Mutations in an antibody Fv modelled against a bacterial ABM domain

A phenylalanine on one helix of the target, a bacterial ABM domain-containing protein, lay against a tryptophan of the starting antibody Fv, in a largely helical site that mixed nonpolar and charged residues. Nothing was tested at the bench; all structures and effects on binding were computed.

Target: MVTKGLYVAFEAKPGLEGAVADFLKAGLSIVNKERDTTAWFALEMGPAKFGIFDVFEKEDGRDFHLNGDLAKLLFSRADELFSSPPVVQKLDVIASKLP

Starting Fv: VH: EVQLVESGGGLVQPGGSLRLSCAASEITSGNATSRWVRQAPGKGLEWVSDIPLWDITNYADSVKGRFSISRDNSKNTMYLQMSDLRAEDTAVYYCARLVVEGLQSSWVWGQGTTVTVSS VL: DIQMTQSPASLSASVGDRVTISCQASQDVVYFLNWYQHKPGRAPKLLIFDASKLETGVPSRFSGSGSGTHFTLTISSLQPEDIATYYCLQFVTSRHTFGGGTKVEIK

This is the structural model for those sequences.
């Protein structure tokens, strides 16, 4: 049962939308190694707007993800890819349905 | 054109400390990822540390707990504080900074500073 | 840590030859791999980033390919100024690792 979520929003620099989408698709291979990340979604949210939504059973899994390889890579590439710093929101999951 | 100049290298005894500095010749827009790479005599390149946009620092296992990367954006300078130095830390240390201007980005490297750890 | 194995460790070729250097990762690094050129007494120089993208100001004779665990750097027509050691670097994990290097010499 997931109880914690994380939402990260960011906007691609003009002309780098494809590179951001490619980066997020590649992120799946990295996050698949995170045992405690229960579900992870890379999102297109409008012109040049992207996000990541993920959910965890416990806060420990969320903390591991935030200190993990994908998160570090995302933040290290932010100057190259994004118009502004990613906005991070920690969430409590009040209801969920997963497979 | 941005240029990086390393300083602070020298001869130090085992167990000693040094602080390396990497100064940029001009301020660039935004905060940029910066890093240190070293090469020991007769060895290949080794990544040491980086400090990205939000100062979430990363270190190679060989230096973790002994080295600390930081930056002072008001001085346009990045630092590597080295403590508990060992013979295997002997190397040329290169700094690098990602310079971002609009849609263009490129890595700029310094010329290197030599650290020698010897009795 | 991810081990990066380069081959060959060294090679000699003539000016104008096509040179290919390979880099094998012990784990999937997707496309998060860079190629560097390093000459003694000089700073390392980024040639190829994200496996295949040519860095600004790098001659078009350099190209990179590959994904996952196997990558190549190709110099289509070797020039005298290309004498150097070439390194791959993975950065998919927070603990980045270089390959052991490939020393390229002119016959």
């Amino acid at each position: 049962m997931v109880t914690k979520g994380l939402y990260v929003a960011f906007e691609a620099k003009p002309g780098l939308e494809g590179a951001v989408a490619d980066f997020l698709k590649a992120g799946l291979s990295i996050v698949n190694k995170e045992r405690d990340t229960t579900a992870w979604f890379a999102l297109e949210m409008g012109p040049a707007k992207f996000g990541i939504f993920d959910v965890f059973e416990k806060e420990d899994g969320r903390d591991f993800h935030l200190n993990g390889d994908l998160a570090k890579l995302l933040f290290s590439r932010a100057d190259e890819l994004f118009s502004s710093p990613p906005v991070v929101q920690k969430l409590d999951v009040i209801a969920s349905k997963l497979p | 054109e941005v240029q990086l100049v390393e300083s602070g290298g020298g001869l130090v005894q085992p167990g000693g400390s040094l602080r390396l500095s990497c100064a940029a010749s001009e301020i660039t827009s935004g905060n940029a990822t910066s890093r240190w790479v070293r090469q020991a005599p007769g060895k290949g390149l080794e990544w040491v540390s980086d400090i990205p946009l939000w100062d979430i620092t990363n270190y190679a296992d060989s230096v973790k707990g002994r080295f600390s990367i930081s930056r002072d954006n008001s001085k346009n300078t990045m630092y590597l504080q080295m403590s508990d130095l060992r013979a295997e830390d002997t190397a040329v240390y290169y700094c690098a900074r990602l310079v971002v201007e609009g849609l263009q980005s490129s890595w700029v490297w310094g010329q290197g500073t030599t650290v020698t750890v010897s009795s | 840590d991810i081990q990066m194995t380069q081959s060959p460790a060294s090679l000699s070729a003539s000016v104008g030859d096509r040179v290919t250097i390979s880099c094998q990762a012990s784990q999937d690094v997707v496309y998060f791999l860079n190629w560097y050129q390093h000459k003694p007494g000089r700073a390392p120089k980024l040639l190829i980033f994200d496996a295949s993208k040519l860095e600004t100001g790098v001659p078009s004779r350099f190209s990179g390919s590959g994904s996952g665990t196997h990558f190549t750097l190709t110099i289509s027509s070797l020039q005298p100024e290309d004498i150097a050691t070439y390194y791959c670097l993975q950065f998919v994990t927070s603990r980045h690792t270089f390959g052991g290097g490939t020393k390229v010499e002119i016959k």

Binder residues are marked HC (heavy chain) or LC (light chain) and numbered sequentially along each chain; unmarked residues belong to the target. Each step was compared with the parent, the best design up to that point.

Step 1 introduced LC V92→S in CDR-L3, where valine had packed against I30. The mutant was predicted to bind far less avidly than the parent. It could not be placed reliably on the target, perhaps because a small polar side chain could not cover the isoleucine.

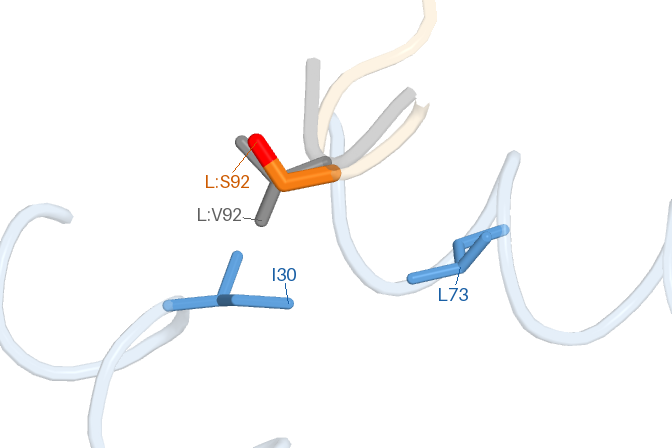
LC V92→S overlaid on the parent's pose near I30 and L73, with the old side chain gray, the new one orange and target residues blue. Only one of the repeated predictions is pictured each time, with dashes for its possible hydrogen bonds; the text goes by what most predictions agree on, which may be fewer bonds.

Step 2 made HC L103→V in CDR-H3, where leucine had rested on the loop residues K13 and P14. Predicted binding was enhanced, and the mutant became the parent. Valine touched only P14; a shorter side chain may have fitted this loop more easily, though the contacts did not explain the gain.

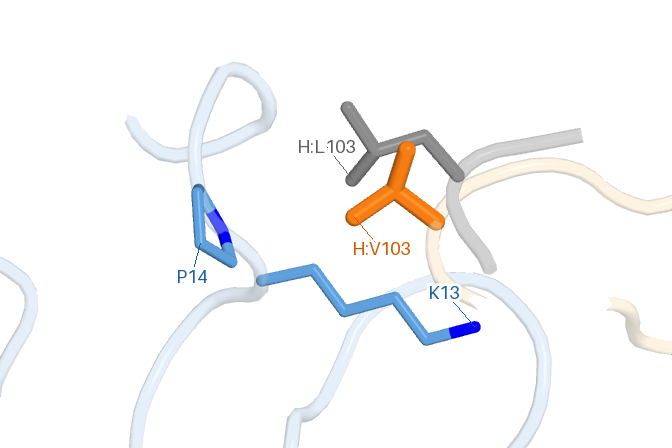
HC L103→V beside K13 and P14.

Step 3 combined HC A32→R in CDR-H1, where alanine had grazed D79, with HC N58→W in CDR-H2, where asparagine had hydrogen-bonded to K72. Modelled binding held roughly steady, and neither was kept. Arginine formed a salt bridge with D79 and tryptophan lay against K72. An exposed charge pair may gain little over contact with water, or the mutations may have offset each other.

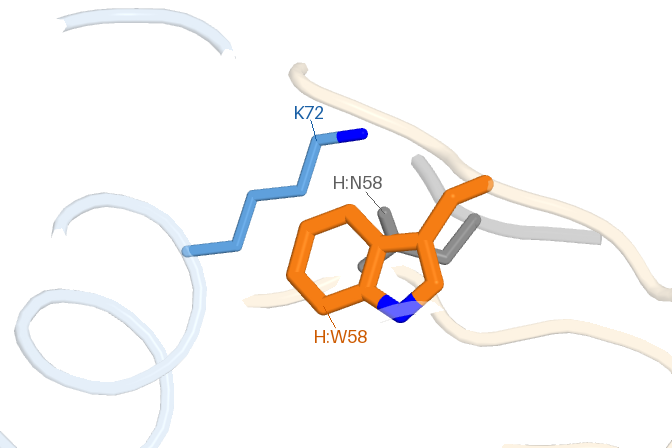
HC N58→W beside K72.

Step 4 made LC Y31→F in CDR-L1. The tyrosine had packed on D22 and A26 and hydrogen-bonded to the backbone of D22 and F23. The mutation was predicted to make a looser binder. Phenylalanine retained the packing but neither bond, suggesting that the hydroxyl mattered in this parent.

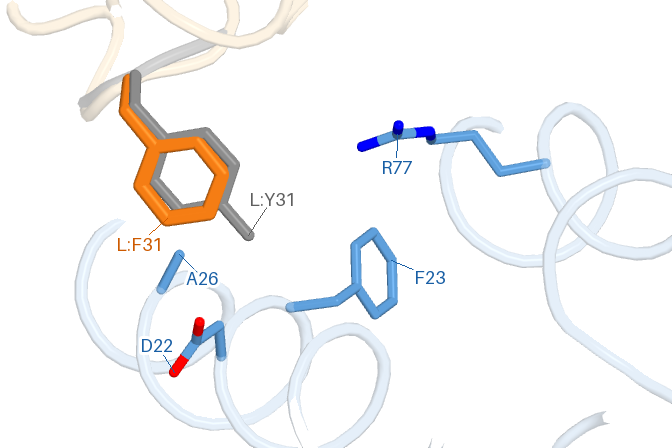
LC Y31→F with D22, F23, A26 and R77.

Step 5 introduced HC P52→V in CDR-H2, where proline had contacted S76. The expected effect on affinity was beneficial, and the mutation was carried forward. Valine reached F75 as well as S76, and HC L53 also met F75. HC S29 gained a hydrogen bond to D79 and HC A32 settled against it, while LC Y31 lost its bond to D22. Fuller burial of the F75 ring was a plausible cause.

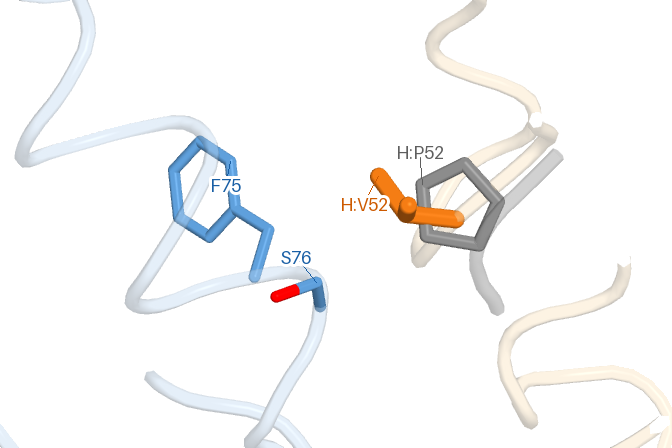
HC P52→V beside F75 and S76.

Step 6 repeated LC Y31→F in the new parent, whose tyrosine still packed on D22 and A26 but bonded only to the F23 backbone. This time the mutant was predicted to bind about as avidly as the parent, and tyrosine stayed. The ring again kept its packing, and the hydroxyl probably had less to contribute than in step 4.

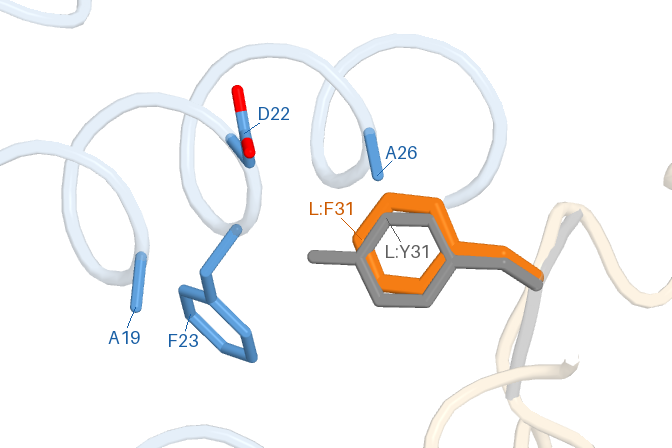
LC Y31→F with A19, D22, F23 and A26.

Step 7 made LC V30→E in CDR-L1, where valine had sat against A26. Predicted binding was greatly diminished. No dependable arrangement of the complex emerged, possibly because a carboxylate was costly to bury against a nonpolar part of the helix.

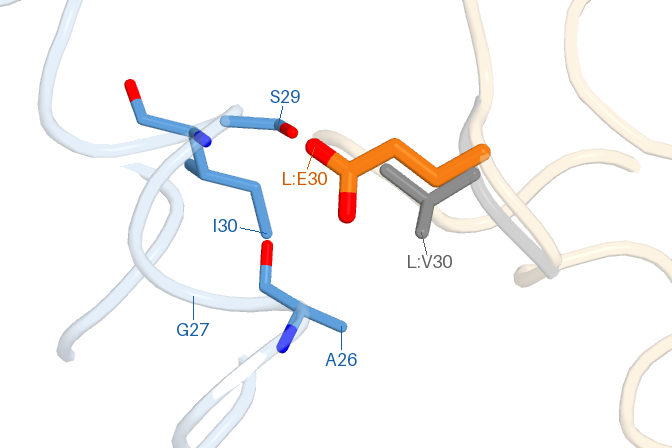
LC V30→E overlaid on the parent's pose near A26, G27, S29 and I30.

Step 8 paired HC A32→Y with LC V30→S, replacing residues that had packed on D79 and A26, respectively. Modelled binding weakened. Tyrosine still met D79, but serine only skimmed A26, and the contacts of HC S29 with D79 and HC N58 with K72 were lost. Reduced nonpolar cover of A26 would agree with step 7, although the bulky tyrosine could also have been responsible.

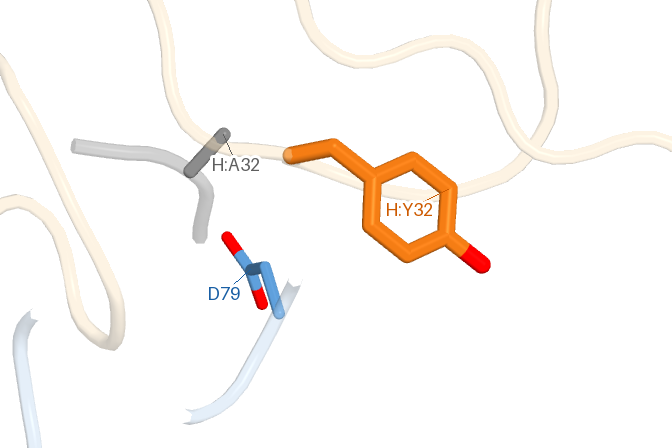
HC A32→Y beside D79.

Step 9 combined HC G102→S in CDR-H3, whose backbone had hydrogen-bonded to K13, with LC Y31→R, at the ring lying on D22 and A26. The pair was predicted to make a much looser binder. Neither new residue held a lasting contact, and the heavy chain lost contacts with F75 and D79, despite gains elsewhere that included a salt bridge from LC K53 to D22. Removing the ring may have shifted the interface, but the two effects were not separated.

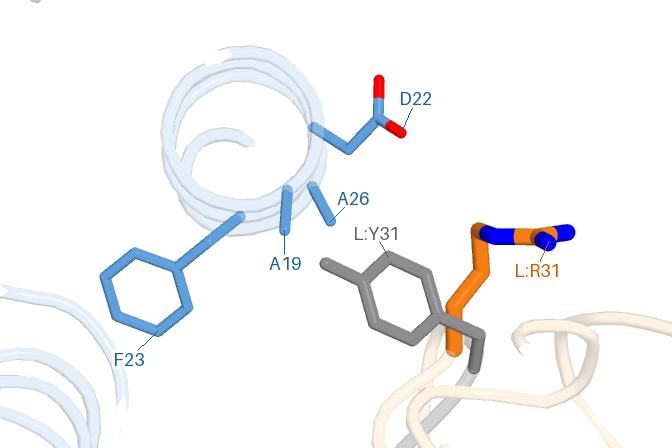
LC Y31→R with A19, D22, F23 and A26.

Step 10 introduced LC K53→E in CDR-L2, where lysine had brushed A19, and LC F91→Y in CDR-L3, where phenylalanine had packed on L73. The expected effect on affinity was strongly detrimental. The binder's position became uncertain, so no new contacts could be assigned. Glutamate might have been repelled by D22, or the added hydroxyl buried unfavorably near L73.

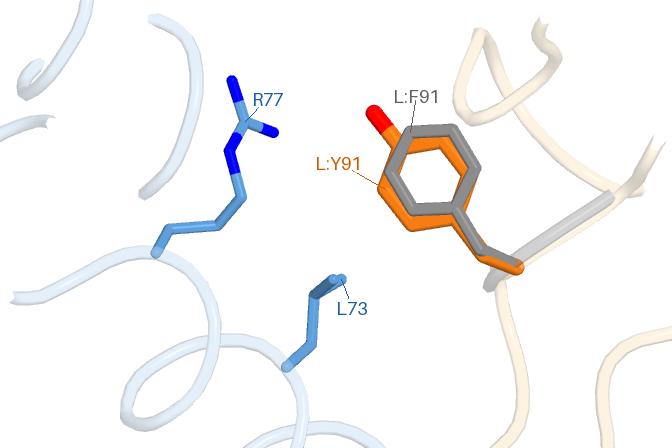
LC F91→Y overlaid on the parent's pose near L73 and R77.

Step 11 made HC V103→A, where valine by then contacted both K13 and P14, and LC D28→E in CDR-L1, where aspartate had grazed S29 and K33. The mutant was predicted to bind about as avidly as the parent and was set aside. Alanine met L16 instead, and glutamate only brushed K33, suggesting some latitude at these edges of the site.

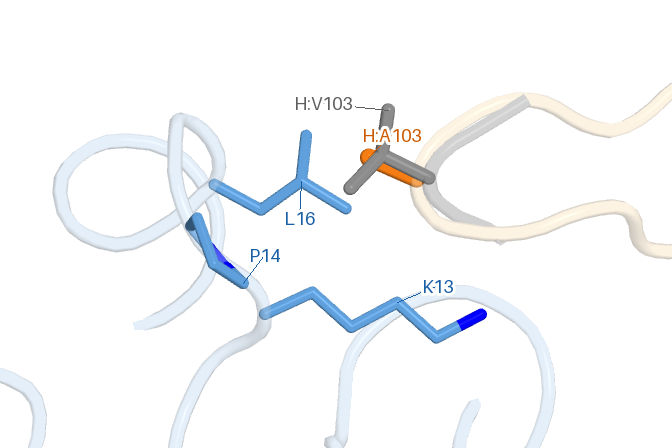
HC V103→A with K13, P14 and L16.

Step 12 paired HC N58→S, where asparagine had packed against and hydrogen-bonded to K72, with HC Q104→L, a CDR-H3 position without stable target contact. Predicted binding was enhanced, and both mutations entered the parent. Serine scarcely reached K72 and leucine stayed off the target, but the HC T57 backbone gained a hydrogen bond to K72. That bond or a change within CDR-H3 may have helped; neither mutation could be credited alone.

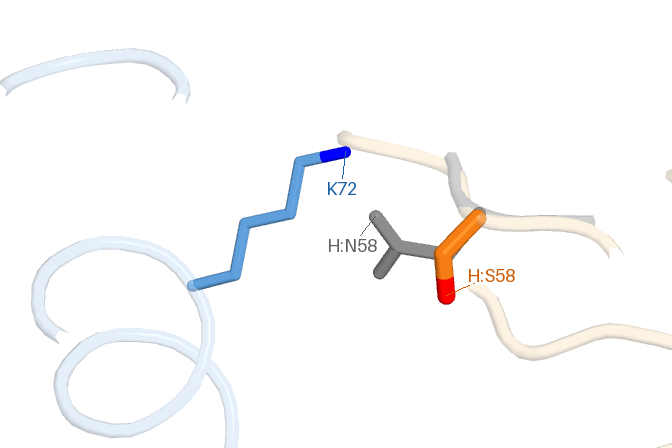
HC N58→S beside K72.

Step 13 made HC G102→A, at the glycine whose backbone bonded to K13. Modelled binding held about steady, and glycine was retained. Alanine kept the bond, so there appeared to be room for a methyl group but little for it to gain.

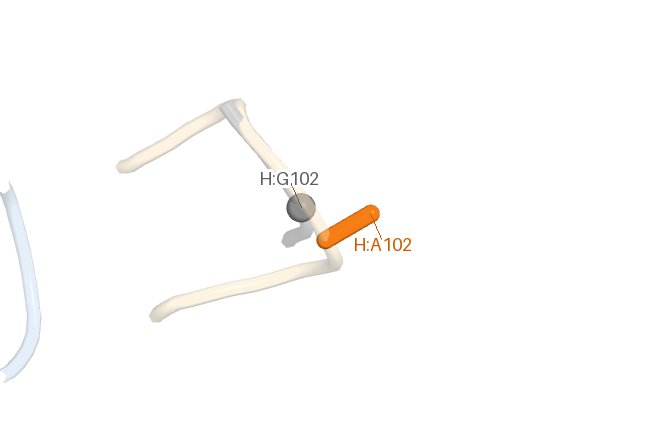
Close-up of HC G102→A, with no target residue near enough to be drawn.

Step 14 introduced HC S58→W, where serine had only skimmed K72. The binder was predicted to be neither tighter nor looser, and the parent stood. Tryptophan packed on K72 and LC Q27 bonded to K33, but HC I56 and HC T57 lost their contacts with K72. As in step 3, the large ring seemed to trade one way of holding the lysine for another.

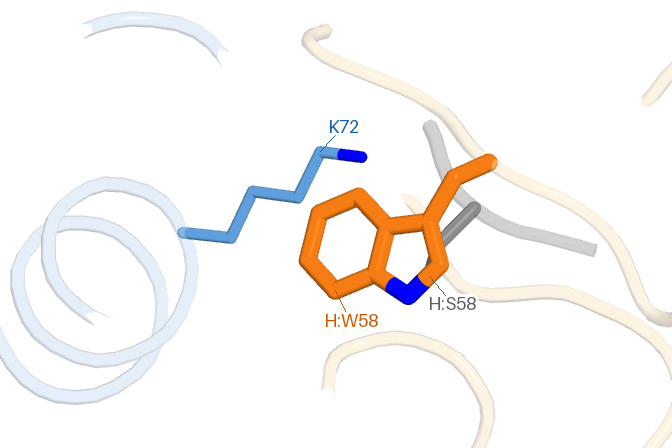
HC S58→W beside K72.

Step 15 made HC V100→S in CDR-H3, where valine had packed on D79. Essentially no effect on affinity was expected, and valine was kept. Serine lightly touched K13, D79 and E80, while HC V103 gained contact with L16. This charged patch apparently did not require a nonpolar partner here.

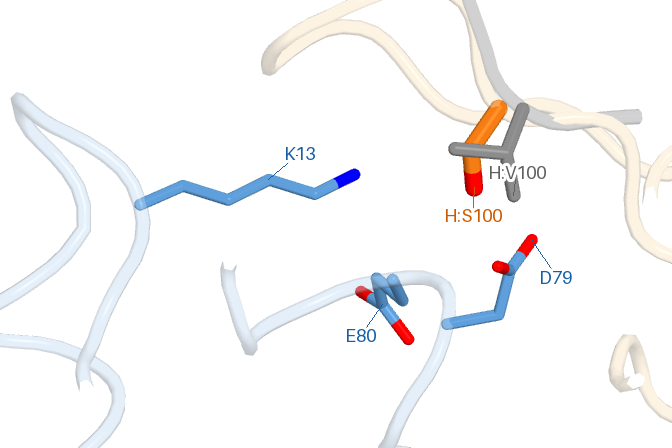
HC V100→S with K13, D79 and E80.

Step 16 combined HC L53→F in CDR-H2, where leucine had covered F75, P85 and P86, with LC Y31→M, removing the tyrosine that packed on D22 and A26 and bonded to F23. The mutant was predicted to bind far less avidly than the parent. Phenylalanine kept the leucine's contacts and added A78, whereas methionine retained only A26. Loss of the tyrosine ring would fit step 9, although crowding by the new phenylalanine could not be excluded.

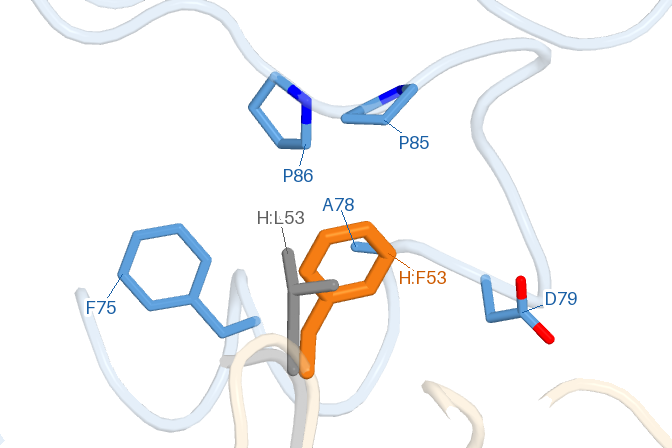
HC L53→F with F75, A78, D79, P85 and P86.

The best design was therefore that of step 12, carrying HC P52→V, HC N58→S, HC L103→V and HC Q104→L with an unchanged light chain. It was predicted to bind far better than the starting Fv, with a confidently modelled interface.

Final Fv: VH: EVQLVESGGGLVQPGGSLRLSCAASEITSGNATSRWVRQAPGKGLEWVSDIVLWDITSYADSVKGRFSISRDNSKNTMYLQMSDLRAEDTAVYYCARLVVEGVLSSWVWGQGTTVTVSS VL: DIQMTQSPASLSASVGDRVTISCQASQDVVYFLNWYQHKPGRAPKLLIFDASKLETGVPSRFSGSGSGTHFTLTISSLQPEDIATYYCLQFVTSRHTFGGGTKVEIK

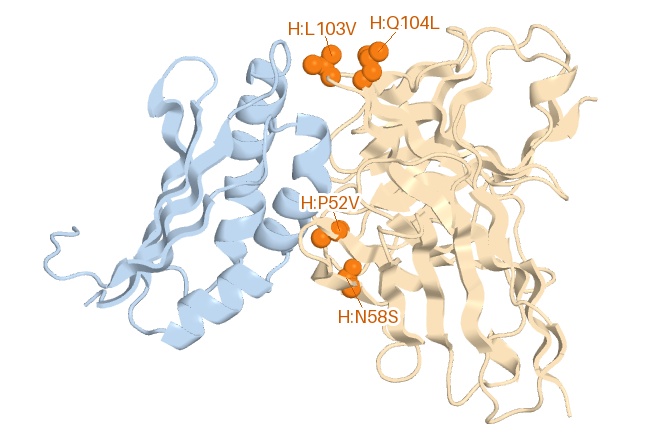
The final complex, with the target pale blue, the binder pale orange and side chains that differ from the start as orange spheres.

Overall, the predictions favored nonpolar cover of two patches. HC V52, HC L53, HC W54 and HC I56 surrounded F75, with the leucine and tryptophan extending to P85 and P86. LC V30, LC Y31, LC F32, LC F91 and LC V92 covered F23, A26, I30 and L73, where the preference appeared to be for compact hydrophobic side chains at LC 30 and LC 92 and an aromatic ring at LC 31. Polar contacts bordered these patches: HC S29 with D79, the HC T57 backbone with K72, the HC G102 backbone with K13, LC S94 with D69 and LC D50 with R77, although their individual worth was not established. Valine was favored over proline at HC 52 and over leucine at HC 103, while added bulk at HC 32 or HC 58 brought no predicted gain. The changes to avoid were polar or charged residues at LC 30 and LC 92 and, on the evidence of paired mutations only, loss of the ring at LC 31 or the combination of LC K53→E with LC F91→Y.